# Shaping a nanobody against a Lichenihabitans cupin protein

The starting design is a nanobody modelled with all three CDR loops against a cupin domain-containing protein from Lichenihabitans.

Target: MSVVVSPVPIAVAKTGVPLTLAPIVPEWVVSGAPVARNAILSHSKDWTAFTMEWDCTTGEFDWFYDLDETVHILEGSVILDDGHGPARHLGVGDIVFFPAGSRVRWRVETYVHKLAFFRQPFPKAMSFGLKVTRRLNRMARSAMGRAPASSGKAKGVA

Starting nanobody: QVQLVESGGGLVQPRGSLRLSCAASGFTANINFMSWYRQAPGKEREMVSTIYLRNGATNYSDSVKGRFTISRDNAKNTVYLHMNSLKPEDTAVYYCNAIGESSNPWGQGTQVTVSS

Residues are numbered sequentially along each chain. In CDR1, F27 and N30 meet the target's A22 to P26 stretch. The binder's F33, T50 and Y52 gather around target W47, while CDR3 reaches target F50, W63, D66 and L67.

Every structure and mutation effect here comes from computer prediction rather than measurement. Each variant is built on and compared with the template, the best design so far.

## 1. What does N30->Y + N104->S do?

Predicted affinity falls sharply. N30 hydrogen-bonds to the backbone of target P23, and N104 to target D66 and Q120. The variant cannot be placed reliably, so disruption of those bonds is only a possible cause.

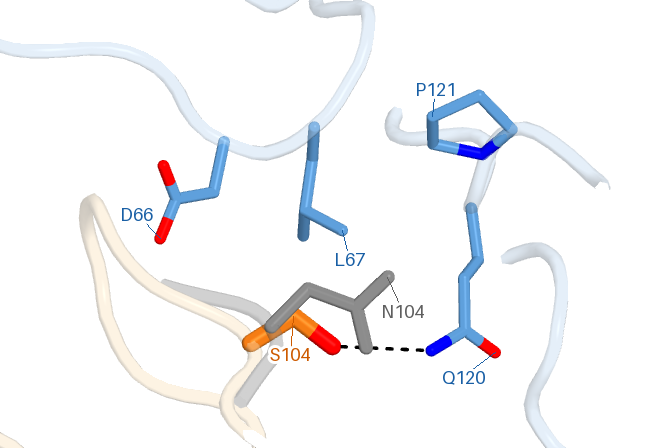
N104->S near target D66, L67 and Q120, with the old side chain gray, the new one orange and target residues blue. These views use one predicted model apiece and draw its polar contacts as dashes; only those that persist from model to model count as bonds in the text.

## 2. How does N32->L + I99->L fare?

The modelled interface improves greatly, and this variant becomes the template. Position 32 moves from target I40 to F50, while L99 keeps target F50 and L67 and adds Q120. Binder E101 also gains target F118, although N104 loses target L67. Leucine plausibly suits the nonpolar patch around F50, but neither mutation can be credited alone.

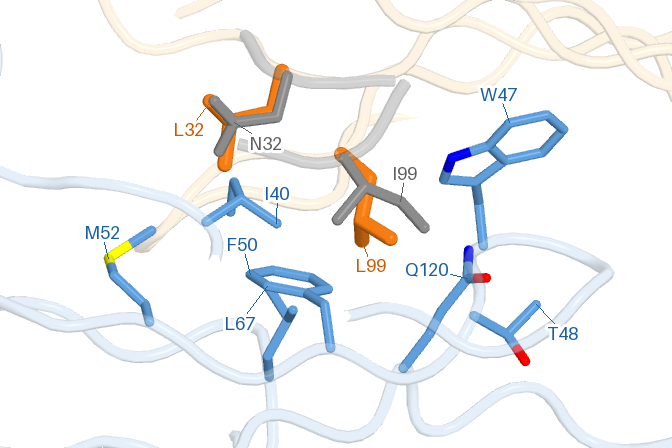
N32->L + I99->L with target I40, F50, L67 and Q120.

## 3. What follows from R54->Q + L99->I?

Predicted affinity decreases. R54's hydrogen bond to target N38 disappears, and Q54 only grazes target T20. I99 retains target F50 but loses L67 and Q120 as the binder shifts. Either loss could contribute.

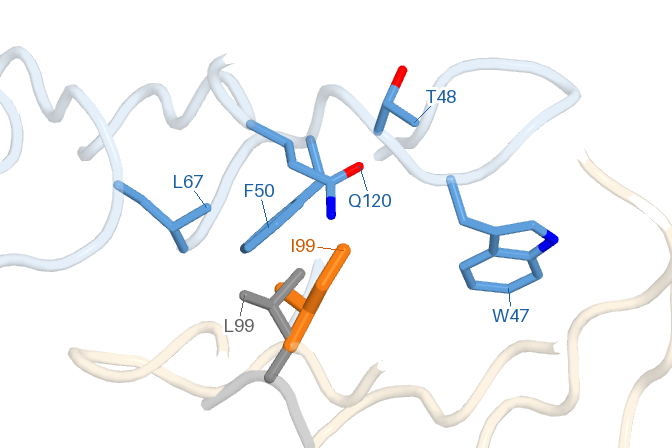
L99->I beside target F50, L67 and Q120.

## 4. How does F27->N + N30->S affect the design?

The pair is predicted to be very damaging. F27 lies along target P23 to P26, whereas N27 merely brushes target V25. S30 lacks N30's bond to the target P23 backbone, and the binder moves. Smaller polar side chains seem unable to hold this stretch.

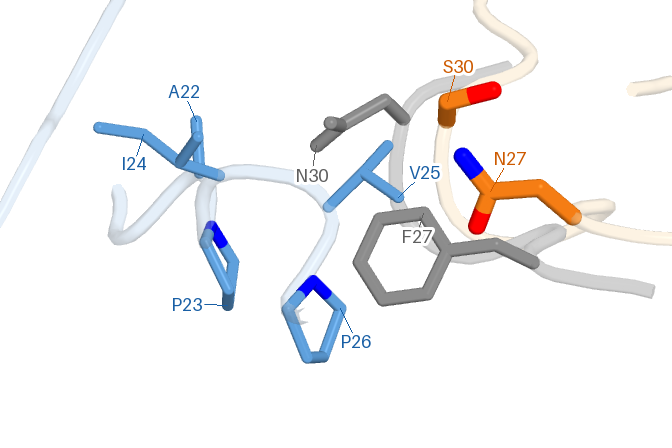
F27->N + N30->S along target A22 to P26.

## 5. What happens with F27->E + Y52->I?

The modelled interface deteriorates severely. Both mutations remove aromatic rings, one from target P23 to P26 and the other from target I40 and W47. A charge probably sits poorly against proline and valine, though no dependable arrangement emerges to show it.

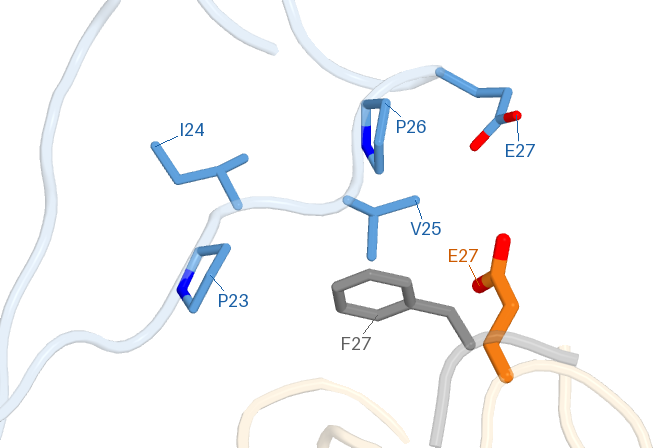
F27->E next to target P23, V25 and P26.

## 6. What is the effect of R54->T + N59->Y?

Predicted affinity falls steeply. T54 loses the bond to target N38 and finds no stable partner. Y59 still touches target W47 but gives up N59's bond to the target K45 backbone. Losing these polar links may explain why the binder shifts.

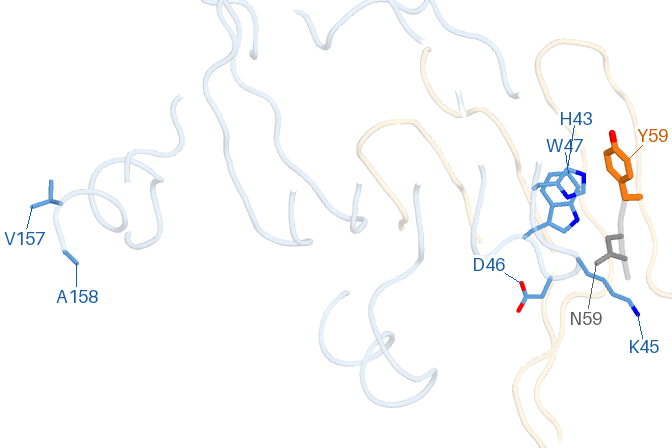
N59->Y with target K45, D46 and W47.

## 7. How does L32->T + S103->A compare?

Predicted affinity decreases greatly. T32 contacts target I40 instead of F50, as the original asparagine does. A103, like serine, only skims target D66 and L67, but neighbouring S102 loses its backbone bond to target D66. Either site could be responsible.

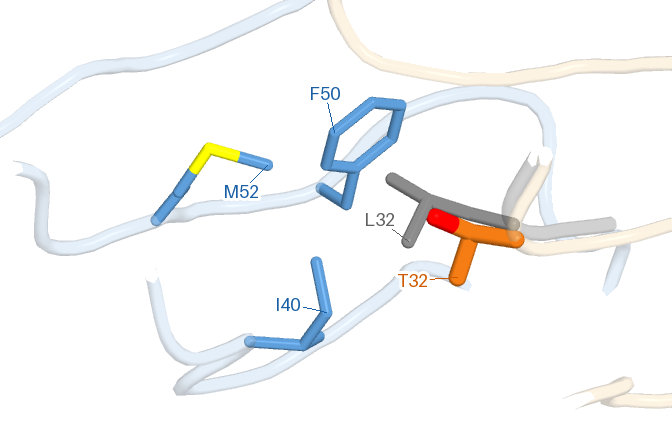
L32->T among target I40, F50 and M52.

## 8. What comes of F27->D + S102->P?

This combination is predicted to be highly damaging, and the binder's position becomes uncertain. Aspartate replaces the ring covering target P23 to P26. S102 touches target W28 and W63 and pairs with the D66 backbone, an arrangement that proline, rigid and lacking an amide hydrogen, could disturb.

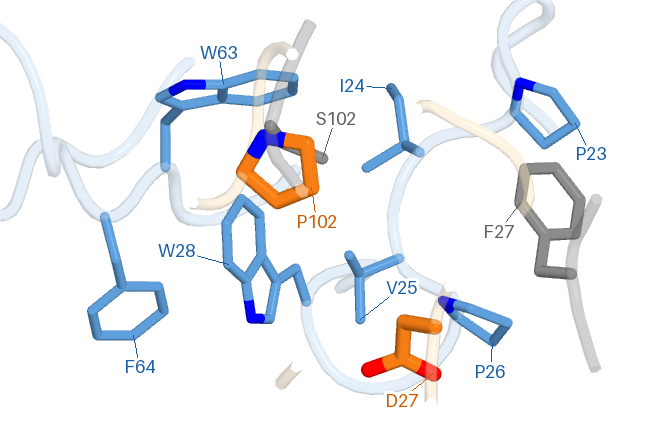
F27->D + S102->P with target P23 to P26, W28 and W63.

## 9. What about F27->I + G100->Y?

The modelled interface deteriorates markedly, leaving no trustworthy structure. Isoleucine stays nonpolar but lacks the flat ring that meets target P23 to P26. G100 lies close to target F50 and L67, where a tyrosine may not fit.

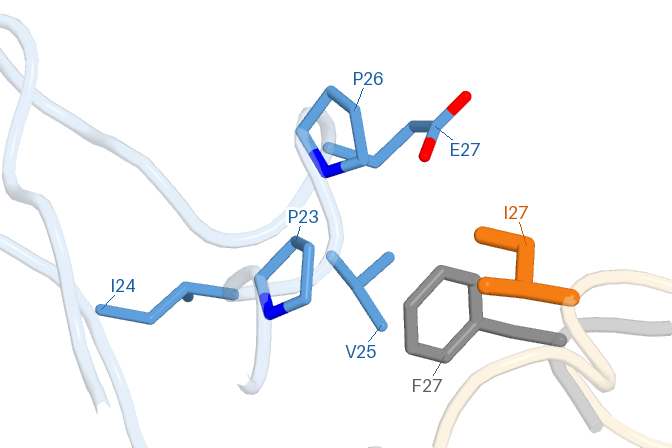
F27->I alongside target P23 to P26.

## 10. What does F33->V + S103->E bring?

Predicted affinity rises, and both mutations enter the template. V33 keeps target W47 but releases F50, as does binder L32. E103 lightly touches target W28 and D66, where serine skims D66 and L67. The binder repositions, and its framework E44 forms a salt bridge with target K124, although its K65 nears the like-charged target K45. The benefit may therefore be indirect, since contacts at the mutated sites do not explain it.

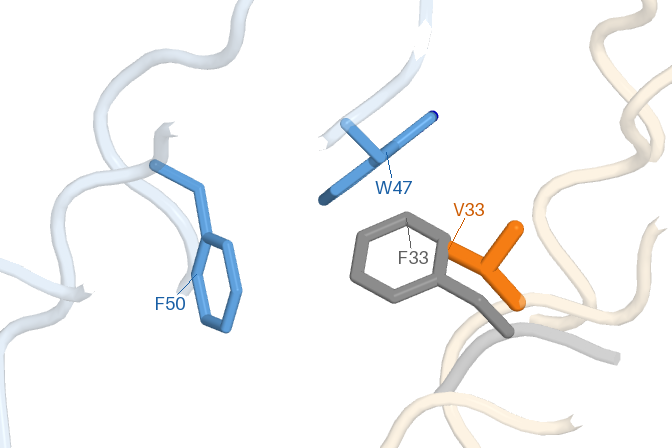
F33->V beside target W47 and F50.

## 11. How does the design respond to L99->F + E101->T?

Predicted affinity falls far below the template's. L99 nestles against target W47, F50 and L67, while E101 bonds to target N38 and lies against M52, W63 and F118. Phenylalanine may be too bulky or threonine too short, but the new contacts cannot be resolved.

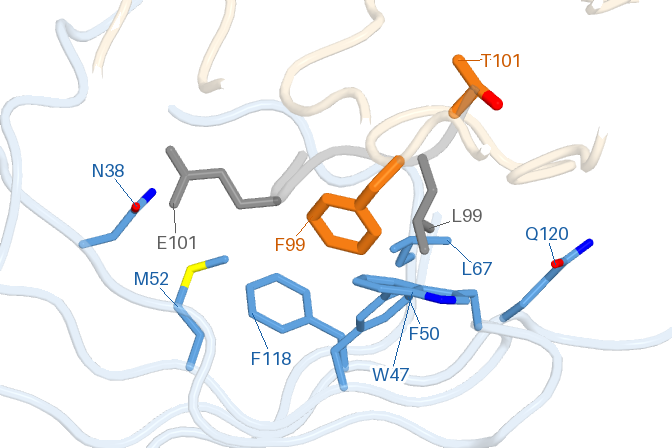
L99->F + E101->T with target N38, F50, L67 and F118.

## 12. Where does Y52->F + P105->N lead?

The pair is predicted to be tolerated, with essentially no change, and the template stays. F52 preserves the contacts with target I40 and W47, suggesting that the tyrosine hydroxyl is dispensable. N105 gives up only a faint contact with target D66.

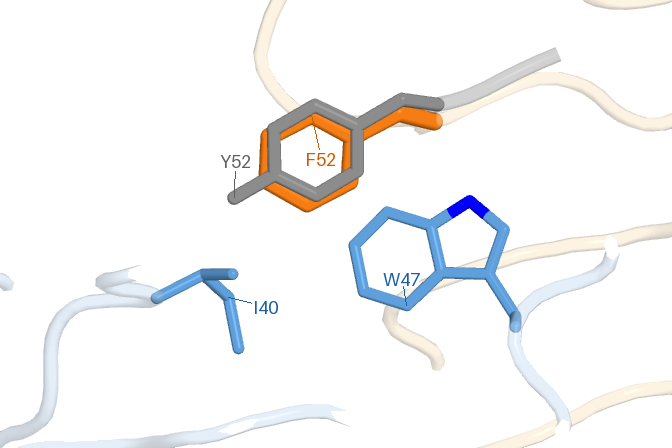
Y52->F against target I40 and W47.

## 13. What results from F27->A + E101->I?

Predicted affinity decreases drastically. Alanine strips away the ring facing target P23 to P26, and isoleucine's side chain cannot hydrogen-bond to target N38. Both are plausible causes, though the variant has no reliable placement.

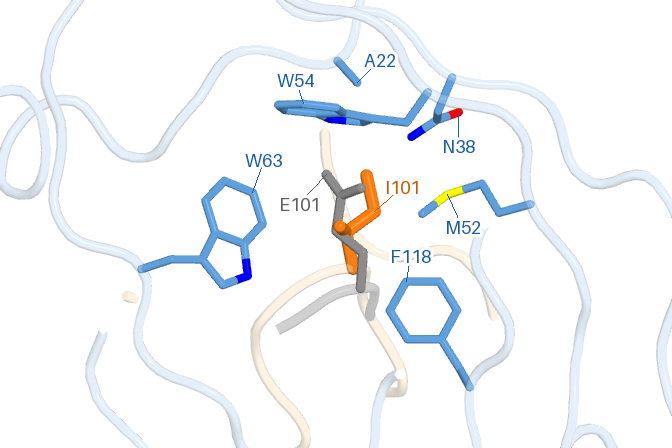
E101->I amid target N38, M52, W63 and F118.

## 14. How does Y52->R + G100->S turn out?

The modelled interface deteriorates badly, and the docking is unclear. Arginine brings a flexible, charged chain where a ring meets target I40 and W47. Serine may crowd or restrict CDR3 near target F50 and L67.

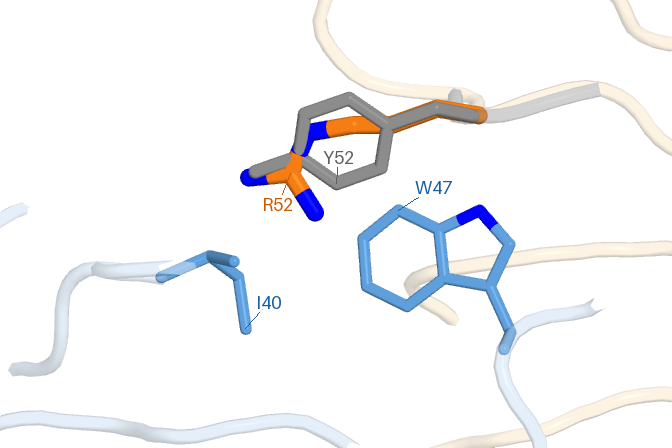
Y52->R, overlaid on the template's pose, with target I40 and W47.

## 15. What does N30->S + E103->K mean for the interface?

It is predicted to be strongly damaging. N30 touches target A22 and bonds to the P23 backbone, which serine may not reach. K103 reverses a charge at the edge of target W28 and D66. With no dependable structure, their contributions remain unknown.

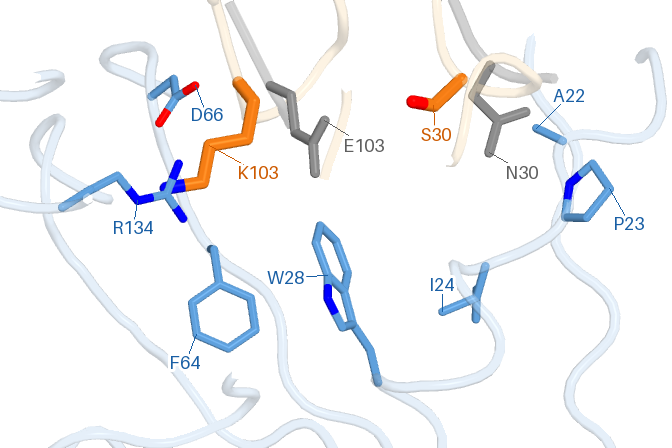
N30->S + E103->K, overlaid on the template's pose, with target A22, P23, W28 and D66.

## 16. And N97->R + G100->R?

Predicted affinity falls heavily. N97 only brushes target Q120, and G100 target F50 and L67, so there is little direct contact to lose. Added bulk and charge are likelier causes, although the arginines cannot be positioned with confidence.

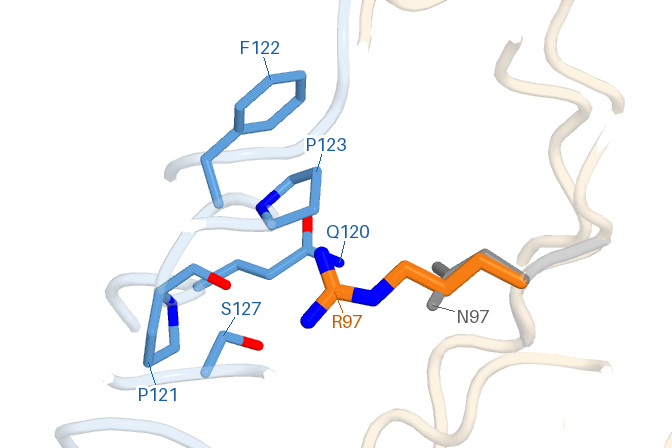
N97->R, overlaid on the template's pose, near target Q120 and F122.

## 17. How does V33->F + E101->W perform?

The modelled interface deteriorates substantially. F33 regains target F50, and W101 adds target A22 while keeping M52, W63 and F118. However, position 101 no longer hydrogen-bonds to target N38, and the shifted binder loses E44's salt bridge to target K124 and Y52's contact with target I40. The extra nonpolar contact apparently does not compensate.

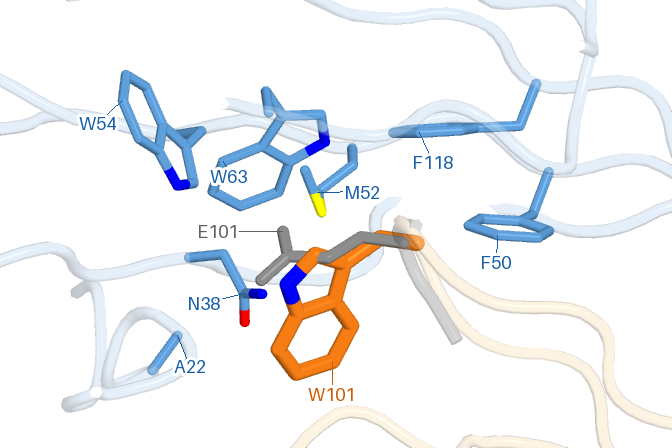
E101->W with target A22, N38, M52, W63 and F118.

## 18. What is the outcome of T50->E + Y52->K?

Predicted affinity decreases sharply, with no settled binding geometry. T50 and Y52 both rest against target W47, and Y52 also covers target I40. Charged replacements probably suit this nonpolar surface poorly.

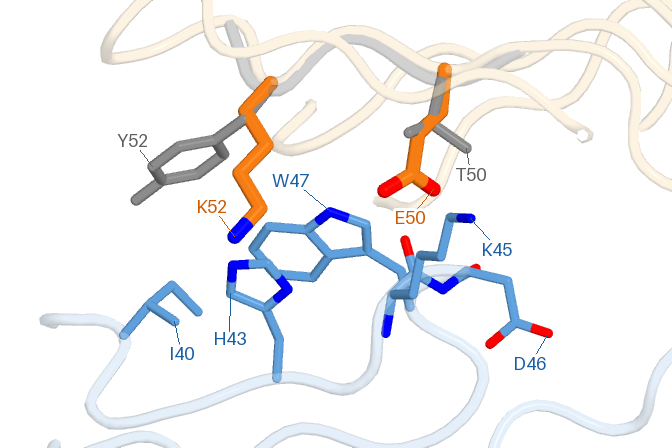
T50->E + Y52->K, overlaid on the template's pose, with target I40, D46 and W47.

## Which design is best overall?

Variant 10, carrying N32->L + F33->V + I99->L + S103->E, has far higher predicted affinity than the start and a confidently modelled interface.

Final nanobody: QVQLVESGGGLVQPRGSLRLSCAASGFTANILVMSWYRQAPGKEREMVSTIYLRNGATNYSDSVKGRFTISRDNAKNTVYLHMNSLKPEDTAVYYCNALGESENPWGQGTQVTVSS

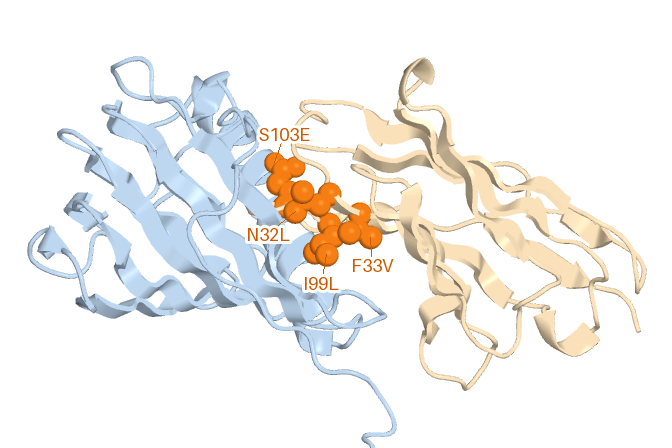
The final complex, with the target pale blue, the binder pale orange and the mutated side chains as orange spheres.

## What does this target want from a binder?

Because the mutations come in pairs, preferences at single positions are inferences. The predictions favor aromatic rings on the target's nonpolar patches: F27 along target P23 to P26, and tyrosine or phenylalanine at 52 against target I40 and W47. The binder's small, uncharged V33 and T50 also meet target W47, while L99 covers target F50 and L67. L99 is favored together with L32, and V33 together with E103.

Polar links surround these contacts. Binder N30 bonds to the target P23 backbone, R54 and E101 to target N38, and S102 and N104 to target D66, while framework E44 pairs with target K124.

The predictions argue against removing the rings at binder positions 27 and 52, putting charges at 27, 50 or 52, enlarging G100, or trading established hydrogen bonds for bulk.